# Nanobody substitutions at a helical surface of LYR motif-containing protein 2

The surface that the nanobody (VHH) covered on its target, LYR motif-containing protein 2 from Pyroglyphidae, was largely helical, with aromatic side chains set among acidic and other polar ones. All structures and outcomes described here were computed, and none has been checked by experiment.

Target sequence: MSRRRLQDNTLSLFHFIRRQRTLSLYRQFFRLIQKIDNKQQRMEIRNWIREEFYNMKHITDKELIDMNLTRGNNALKELENFLRQSHAFKD

Starting nanobody sequence: QVQLVESGGGLVQAGGSLRLSCVVSGSVSNVFMMGWYRQAPGKQRELVAAITSGGSTLYVDSVKGRFTISKDNAKKTVYLQMNSLKPEDTADYFCNLKRPGGFFESVWGQGTQVTVSS

Predicted starting complex, target first:
């Protein structure tokens, strides 16, 4: 395998791993949103999350992808804490 | 290009009321959610109340029944009506805005101080 082909496979692996991390984060948000009792709140927060991930998937810069994954993980924790403190979840 | 300017803070006795305002300036076409956060000395900033673009509201338990978040889209303004204030509500209050394309980033205001004396 040539040096260029090995480098191409390494870049492809990095993008694959980041795609999987993005999908995992998206699923975590969706699981959290499904716990919300109020239908209007659930729908509006779901739409926000879908738009954020739609916009994120068009980013190709590696550093920006990693930064947005970190921001997304922090946003997930903040949203969960707020929903718990506001008793927004189903019993 | 989007800026948030809070106003309405001040010194008030326990049991009193204040109304905070947050004016959105600049070019913004769509907003997912706006909220009020507060930060007391030595504590972490916490979300207090939020309002979605569709008008749905959420409150933390410590302010439910006392605080009301609302908005006026024509004035691009979000309000926090704070009634039955307690010394524990003493904090800097910050407005927050989430918009499409923010990549989980928020726009923050500068804050307005609320001090509740016993």
């Amino acid at each position: 395998m040539s040096r260029r082909r090995l480098q191409d496979n390494t870049l492809s692996l990095f993008h694959f791993i980041r795609r999987q991390r993005t999908l995992s984060l998206y699923r975590q948000f969706f699981r959290l949103i499904q716990k919300i009792d109020n239908k209007q709140q659930r729908m509006e927060i779901r739409n926000w999350i879908r738009e954020e991930f739609y916009n994120m998937k068009h980013i190709t810069d590696k550093e920006l992808i990693d930064m947005n994954l970190t921001r997304g993980n922090n946003a997930l924790k903040e949203l969960e804490n707020f929903l718990r403190q506001s008793h927004a979840f189903k019993d | 290009q989007v800026q948030l300017v809070e106003s309405g803070g001040g010194l008030v006795q326990a049991g009193g009321s204040l109304r905070l305002s947050c004016v959105v300036s600049g070019s913004v076409s769509n907003v997912f959610m706006m909220g009020w956060y507060r930060q007391a000395p030595g504590k972490q900033r916490e979300l207090v109340a939020a309002i979605t673009s569709g008008g749905s509201t959420l409150y933390v338990d410590s302010v439910k029944g006392r605080f009301t978040i609302s908005k006026d889209n024509a004035k691009k303004t979000v309000y926090l009506q704070m009634n039955s204030l307690k010394p524990e509500d003493t904090a800097d209050y910050f407005c927050n805005l989430k918009r499409p394309g923010g990549f989980f980033e928020s726009v923050w205001g500068q804050g307005t101080q609320v001090t509740v004396s016993s």

Residues are numbered sequentially along each chain, not by an antibody scheme. In the starting complex, the binder's CDR1 lay against target Trp48, Glu51 and Glu52, and CDR2 met Gln41, Glu44 and Phe82. CDR3 reached a patch that included Phe29, Phe53, Met56 and Arg71, while framework residues contacted Glu78, Phe82 and the stretch from Gln85 to His87. Each mutant was compared with the parent sequence, meaning the best design at that point.

## G102N

As a result of G102N, predicted affinity held about level. Gly102 in CDR3 had only grazed target Glu52, whereas the asparagine formed a backbone hydrogen bond to target Arg71. The loop appeared to have room for a small polar side chain, but the new bond brought no evident gain, and the substitution was not retained.

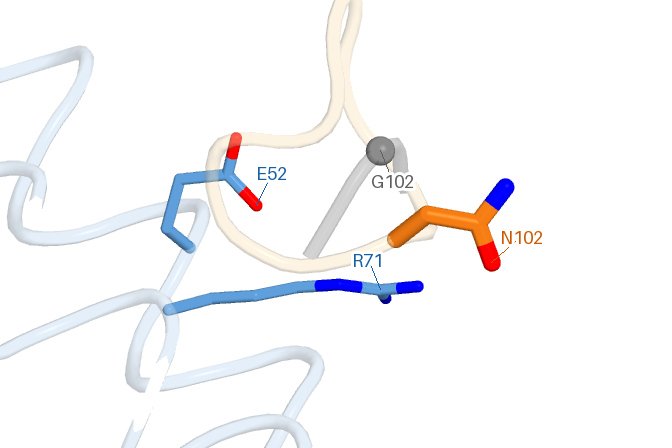
G102N near target Glu52 and Arg71, with the old side chain in gray, the new one in orange and target residues in blue. In every panel, a dashed line is a polar contact in that particular model; some don't hold up in repeat predictions, and the text doesn't count them.

## L58I

Mutant L58I showed diminished predicted binding and was set aside. Like the leucine, isoleucine at this CDR2 position rested against target Gln41 and Phe82, although binder Glu105 lost its packing against target Arg71. The local contacts did not explain the decline; branching nearer the backbone may have suited the site less well.

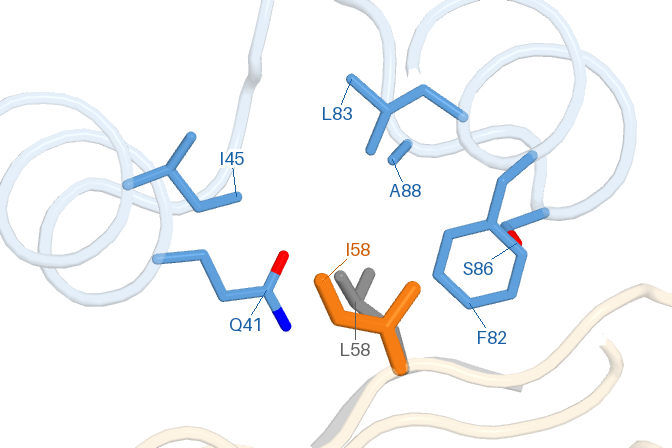
L58I with target Gln41, Ile45, Phe82, Leu83, Ser86 and Ala88.

## S56K

With S56K, the modelled hold of the binder on the target loosened greatly. Ser56 in CDR2 had sat at the edge of the interface, just brushing target Gln40, Gln41 and Glu44. The mutant could not be placed reliably on the target, so the cause was uncertain. A positive charge may have been unwelcome here despite the nearby glutamate, and serine was kept.

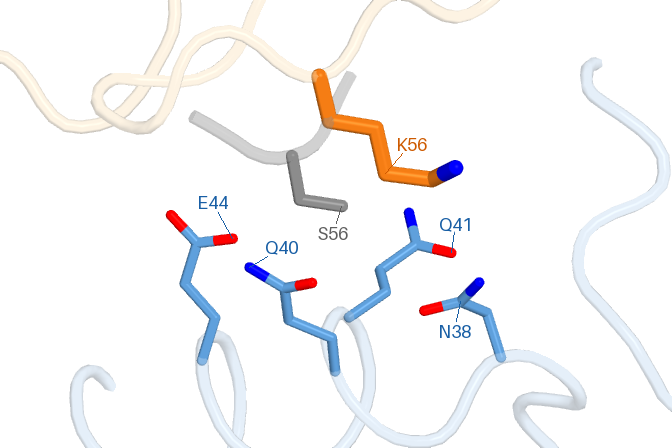
S56K with target Asn38, Gln40, Gln41 and Glu44.

## G54L

Once the binder acquired G54L, the complex was predicted to be more stable. Gly54 in CDR2 had offered only a backbone hydrogen bond to target Glu44. Leucine preserved that bond and also lay against Gln40 and Glu44. Both have methylene groups beneath their polar tips, and covering these with a nonpolar side chain probably supplied the gain. This mutant became the parent sequence.

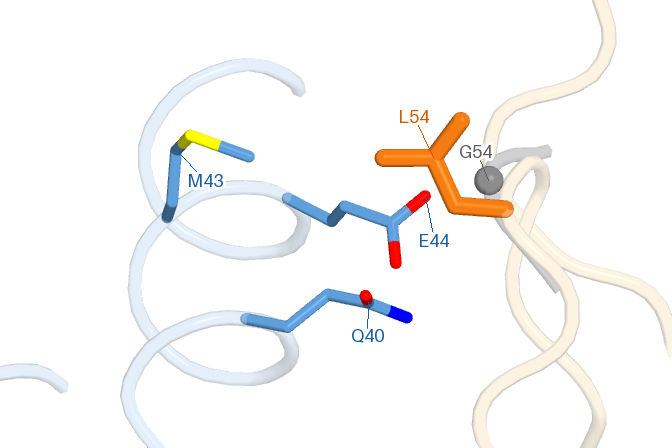
G54L with target Gln40, Met43 and Glu44.

## G102W

Swapping in G102W produced a much weaker binder in the prediction. Where glycine had made almost no contact, tryptophan met target Leu64, Met67, Asn68 and Arg71, with a backbone hydrogen bond to the last. Neighboring binder residues Gly101 and Phe103 also gained contacts.

At the other side of the interface, however, binder Tyr37 and Val60 lost their packing against target Glu78 and Phe82, respectively, and binder Tyr59 lost its backbone hydrogen bond to Ser86. Since asparagine had been tolerated, the bulk of the indole may have disturbed how the binder sat. Glycine was kept.

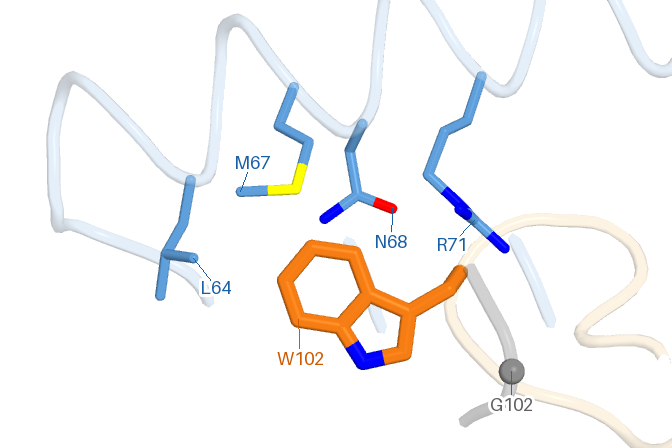
G102W with target Leu64, Met67, Asn68 and Arg71, the old binder superimposed on the new pose.

## T52K

For predicted binding to the target, T52K was very harmful. Thr52 in CDR2 had both lain against target Glu44 and hydrogen-bonded to it. Lysine might in principle pair with that carboxylate, but no dependable binding arrangement emerged. A long, charged side chain was probably a poor replacement for a compact hydroxyl-bearing one at such close range, and the mutant was dropped.

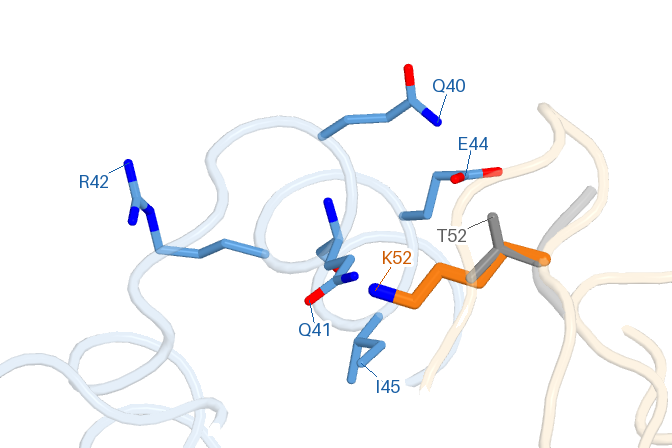
T52K with target Gln40, Gln41, Arg42, Glu44 and Ile45, the mutant superimposed on the earlier design's pose.

## A50E

As a result of A50E, computed affinity decreased sharply. Ala50 in CDR2 had rested on target Phe82, and glutamate touched the same ring without finding a polar partner. The likely cost was that of taking a carboxylate out of water and holding it against a hydrophobic surface. Alanine was retained.

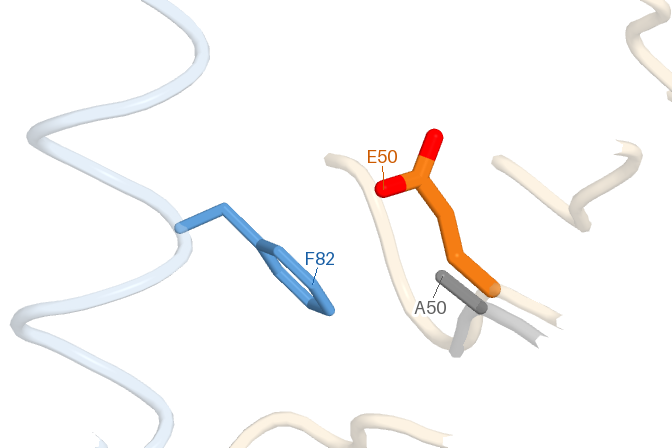
A50E with target Phe82.

## T57P

Mutant T57P had reduced predicted binding and was not carried forward. Proline kept the backbone hydrogen bond that Thr57 in CDR2 had made to target Gln41, but nearby binder Tyr59 lost its backbone bond to target Ser86. The ring restricts backbone geometry and removes an amide hydrogen, which may have strained this segment.

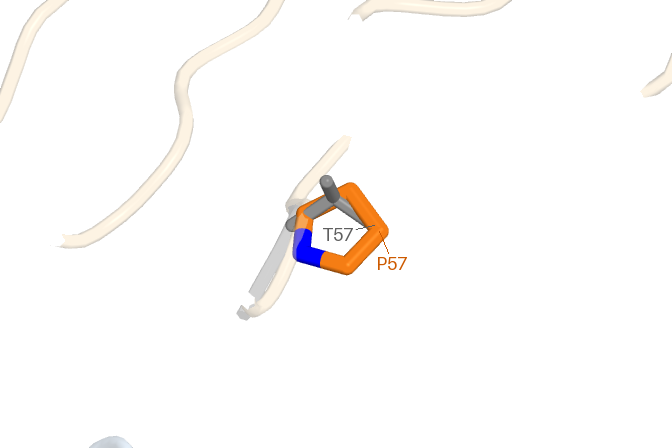
T57P, with no target residue close enough to be drawn.

## T52D

With T52D, the binder's predicted grip on the target slackened severely. Aspartate replaced the threonine that had hydrogen-bonded to target Glu44, and the modelled placement again became unreliable. Repulsion between carboxylates was plausible, but lysine had fared badly too, so the broader inference was that this site needed a small, neutral hydrogen-bonding group. Threonine stayed.

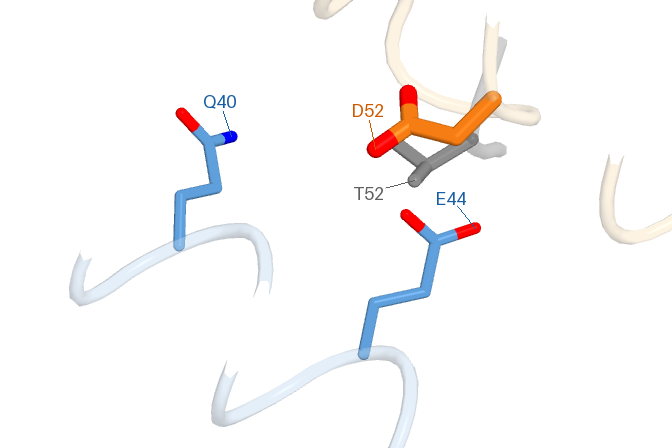
T52D with target Gln40 and Glu44.

## L58V

When the binder acquired L58V, the computed complex became far less stable. Valine still touched target Phe82 but no longer reached Gln41, and the binder shifted on the target. Binder Tyr37 lost its contacts with Glu78, and binder Thr57 lost its backbone bond to Gln41. New contacts from binder Met33, Gly101 and Phe103 did not compensate.

Together with L58I, this suggested that β-branched residues fitted poorly here, the more so when short. The mutant was discarded.

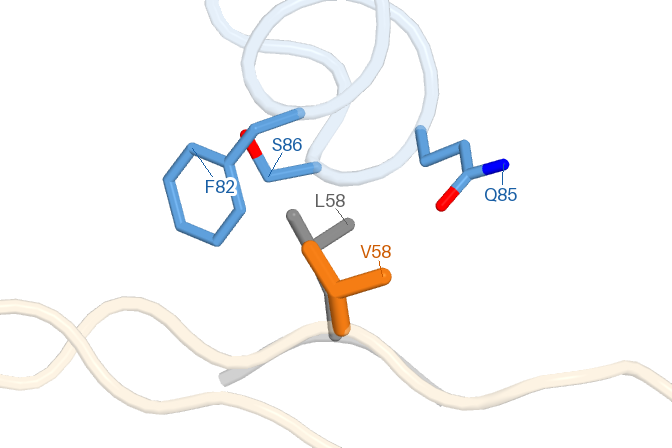
L58V with target Phe82, Gln85 and Ser86, the old binder superimposed on the new pose.

## F32Y

Exchanging phenylalanine for tyrosine in F32Y gave a stronger predicted binder. In the parent sequence, Phe32 of CDR1 had lain against target Trp48 and Glu51. Tyrosine kept the Trp48 contact and both touched and hydrogen-bonded to Glu52. A ring tipped with a hydroxyl plausibly suited this meeting of aromatic and acidic surface.

Elsewhere, binder Met33, Thr52 and Leu58 gained contacts with target Phe82, Trp48 and Ser86, respectively, while binder Tyr37 let go of Glu78 and binder Tyr59 lost its bond to Ser86. The gain may therefore have extended beyond the hydroxyl itself. G54L + F32Y became the parent sequence.

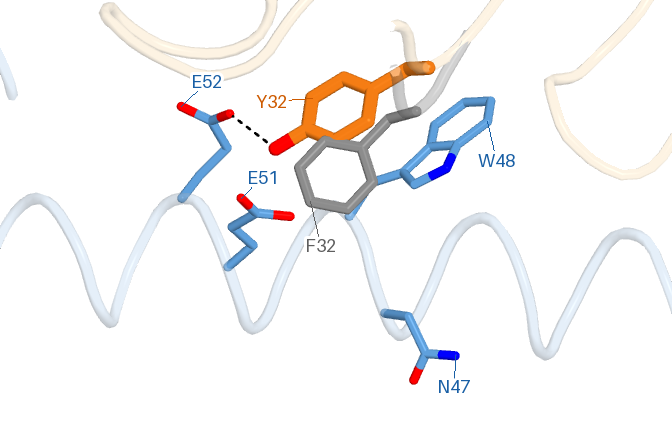
F32Y with target Asn47, Trp48, Glu51 and Glu52.

## Y32W

For modelled binding, Y32W was strongly detrimental. Tryptophan lay against target Asn47, Trp48 and Glu51 but gave up the tyrosine's packing and hydrogen bond with Glu52. Binder Lys98 gained a contact with Trp48, whereas binder Thr52 lost one; the links from binder Ser53 to Glu44 and from binder Leu58 to Ser86 also disappeared. The larger ring seemed to unsettle CDR2 as well as missing Glu52, and tyrosine was kept.

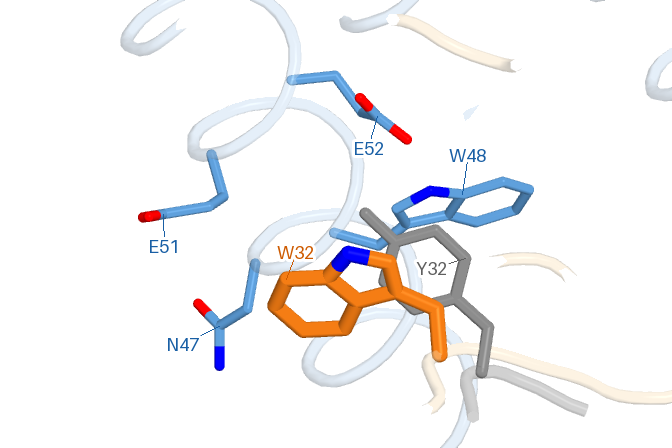
Y32W with target Asn47, Trp48, Glu51 and Glu52.

## Y59F

As a result of Y59F, predicted affinity stayed about the same. Both tyrosine and phenylalanine at this CDR2 position made only marginal contact with target Gln85 and Ser86. The hydroxyl apparently contributed little, and the parent sequence was unchanged.

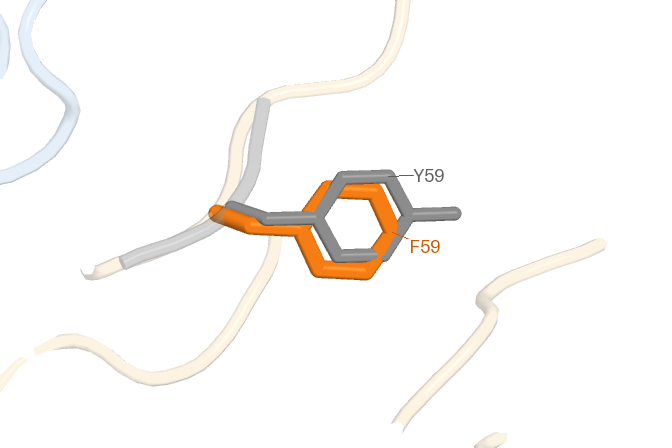
Y59F, with no target residue near enough to be shown.

## S56F

Mutant S56F preserved predicted binding and was not adopted. In this parent sequence, Ser56 hydrogen-bonded to target Gln41. Phenylalanine instead lay against Gln40 and Gln41, while binder Val60 lost its contact with Gln85, and these changes seemed to cancel. Because a large ring was accepted, the earlier result with lysine more likely reflected charge than size, although the parent sequences differed.

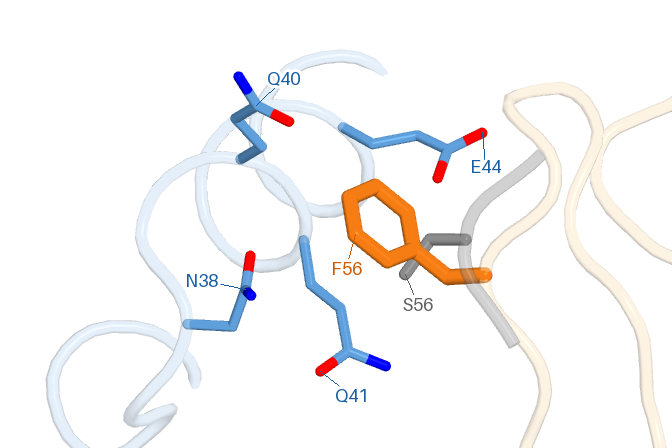
S56F with target Asn38, Gln40, Gln41 and Glu44.

## L58Y

With L58Y, the predicted hold of the binder on the target tightened. Leu58 had by now been touching target Phe82 and Ser86. Tyrosine kept both and extended to Gln41 and Ala88, although binder Ser53 lost its backbone hydrogen bond to Glu44.

Unlike isoleucine and valine, tyrosine is unbranched at the β-carbon, and its long, flat side chain probably filled the space between these target segments better. G54L + F32Y + L58Y became the parent sequence.

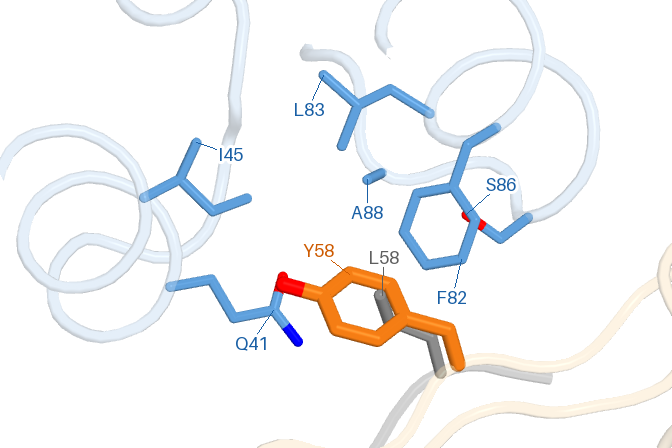
L58Y with target Gln41, Ile45, Phe82, Leu83, Ser86 and Ala88.

## N30R

After the binder acquired N30R, the modelled complex was about as stable as before. Asn30 in CDR1 had scarcely reached target Glu51, whereas arginine formed a salt bridge with it. Binder Tyr58 meanwhile lost its contact with Ala88. Peripheral ion pairs compete with water and often yield little, which may explain the result. Asparagine was retained.

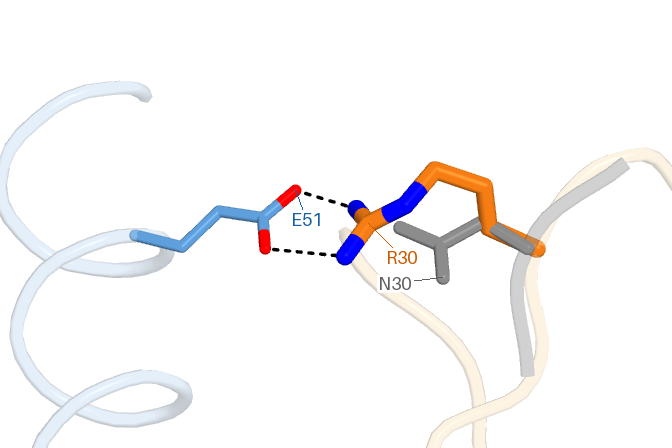
N30R with target Glu51.

## Y59K

Swapping in Y59K left the binder predicted to bind much like the parent sequence. Lysine, like tyrosine, only skimmed target Gln85 and Ser86, and binder Ser56 gained a hydrogen bond to Glu44. Tolerance of both phenylalanine and lysine suggested that this side chain mattered little at the interface. The substitution was not kept.

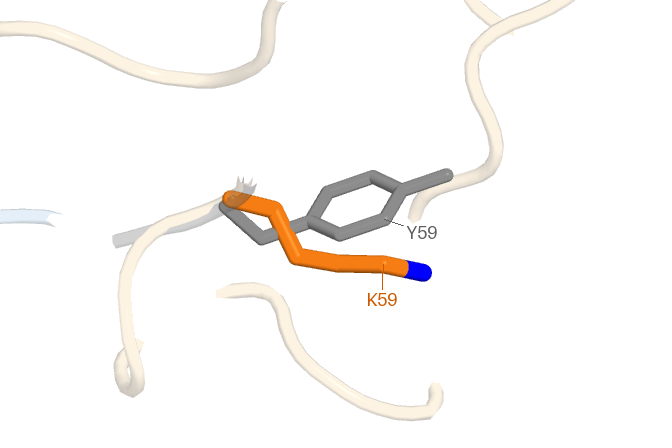
Y59K, with no target residue within drawing range.

## The resulting design

The best design overall was F32Y + G54L + L58Y. It was predicted to bind far better than the starting nanobody, and its interface was modelled with confidence.

Final nanobody sequence: QVQLVESGGGLVQAGGSLRLSCVVSGSVSNVYMMGWYRQAPGKQRELVAAITSLGSTYYVDSVKGRFTISKDNAKKTVYLQMNSLKPEDTADYFCNLKRPGGFFESVWGQGTQVTVSS

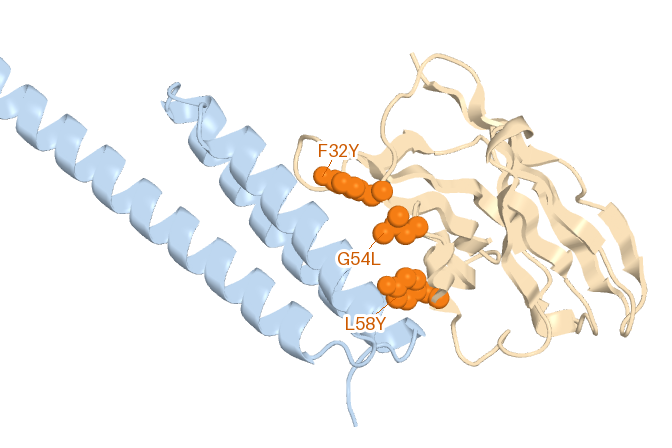
The whole final complex, with the target in pale blue, the binder in pale orange and side chains that differ from the start as orange spheres.

## What the predictions favored on this surface

The predictions favored uncharged side chains that extended existing contacts. Binder position 32 was best served by tyrosine, which lay against target Trp48 and hydrogen-bonded to Glu52. Target Glu44 was best met by a small, neutral hydroxyl at binder position 52 and leucine at position 54. Around target Phe82, the preference was for alanine at binder position 50 and tyrosine at 58, the latter spanning Gln41, Ser86 and Ala88.

In CDR3, Phe103 and Phe104 carried the contacts with the patch around target Phe29 and Ala75, with Phe103 also reaching Phe53 and Met56. Binder Met33 and Leu47 added to the cover over target Phe82, and binder Asp61 hydrogen-bonded to His87. None of these residues was varied, so their importance was inferred from contacts alone.

The predictions argued against glutamate at binder position 50, either charge at 52, lysine at 56, proline at 57, β-branched residues at 58, and tryptophan at 32 or 102. Changes at position 59, a salt bridge from position 30, phenylalanine at 56 and asparagine at 102 were tolerated but offered no predicted advantage.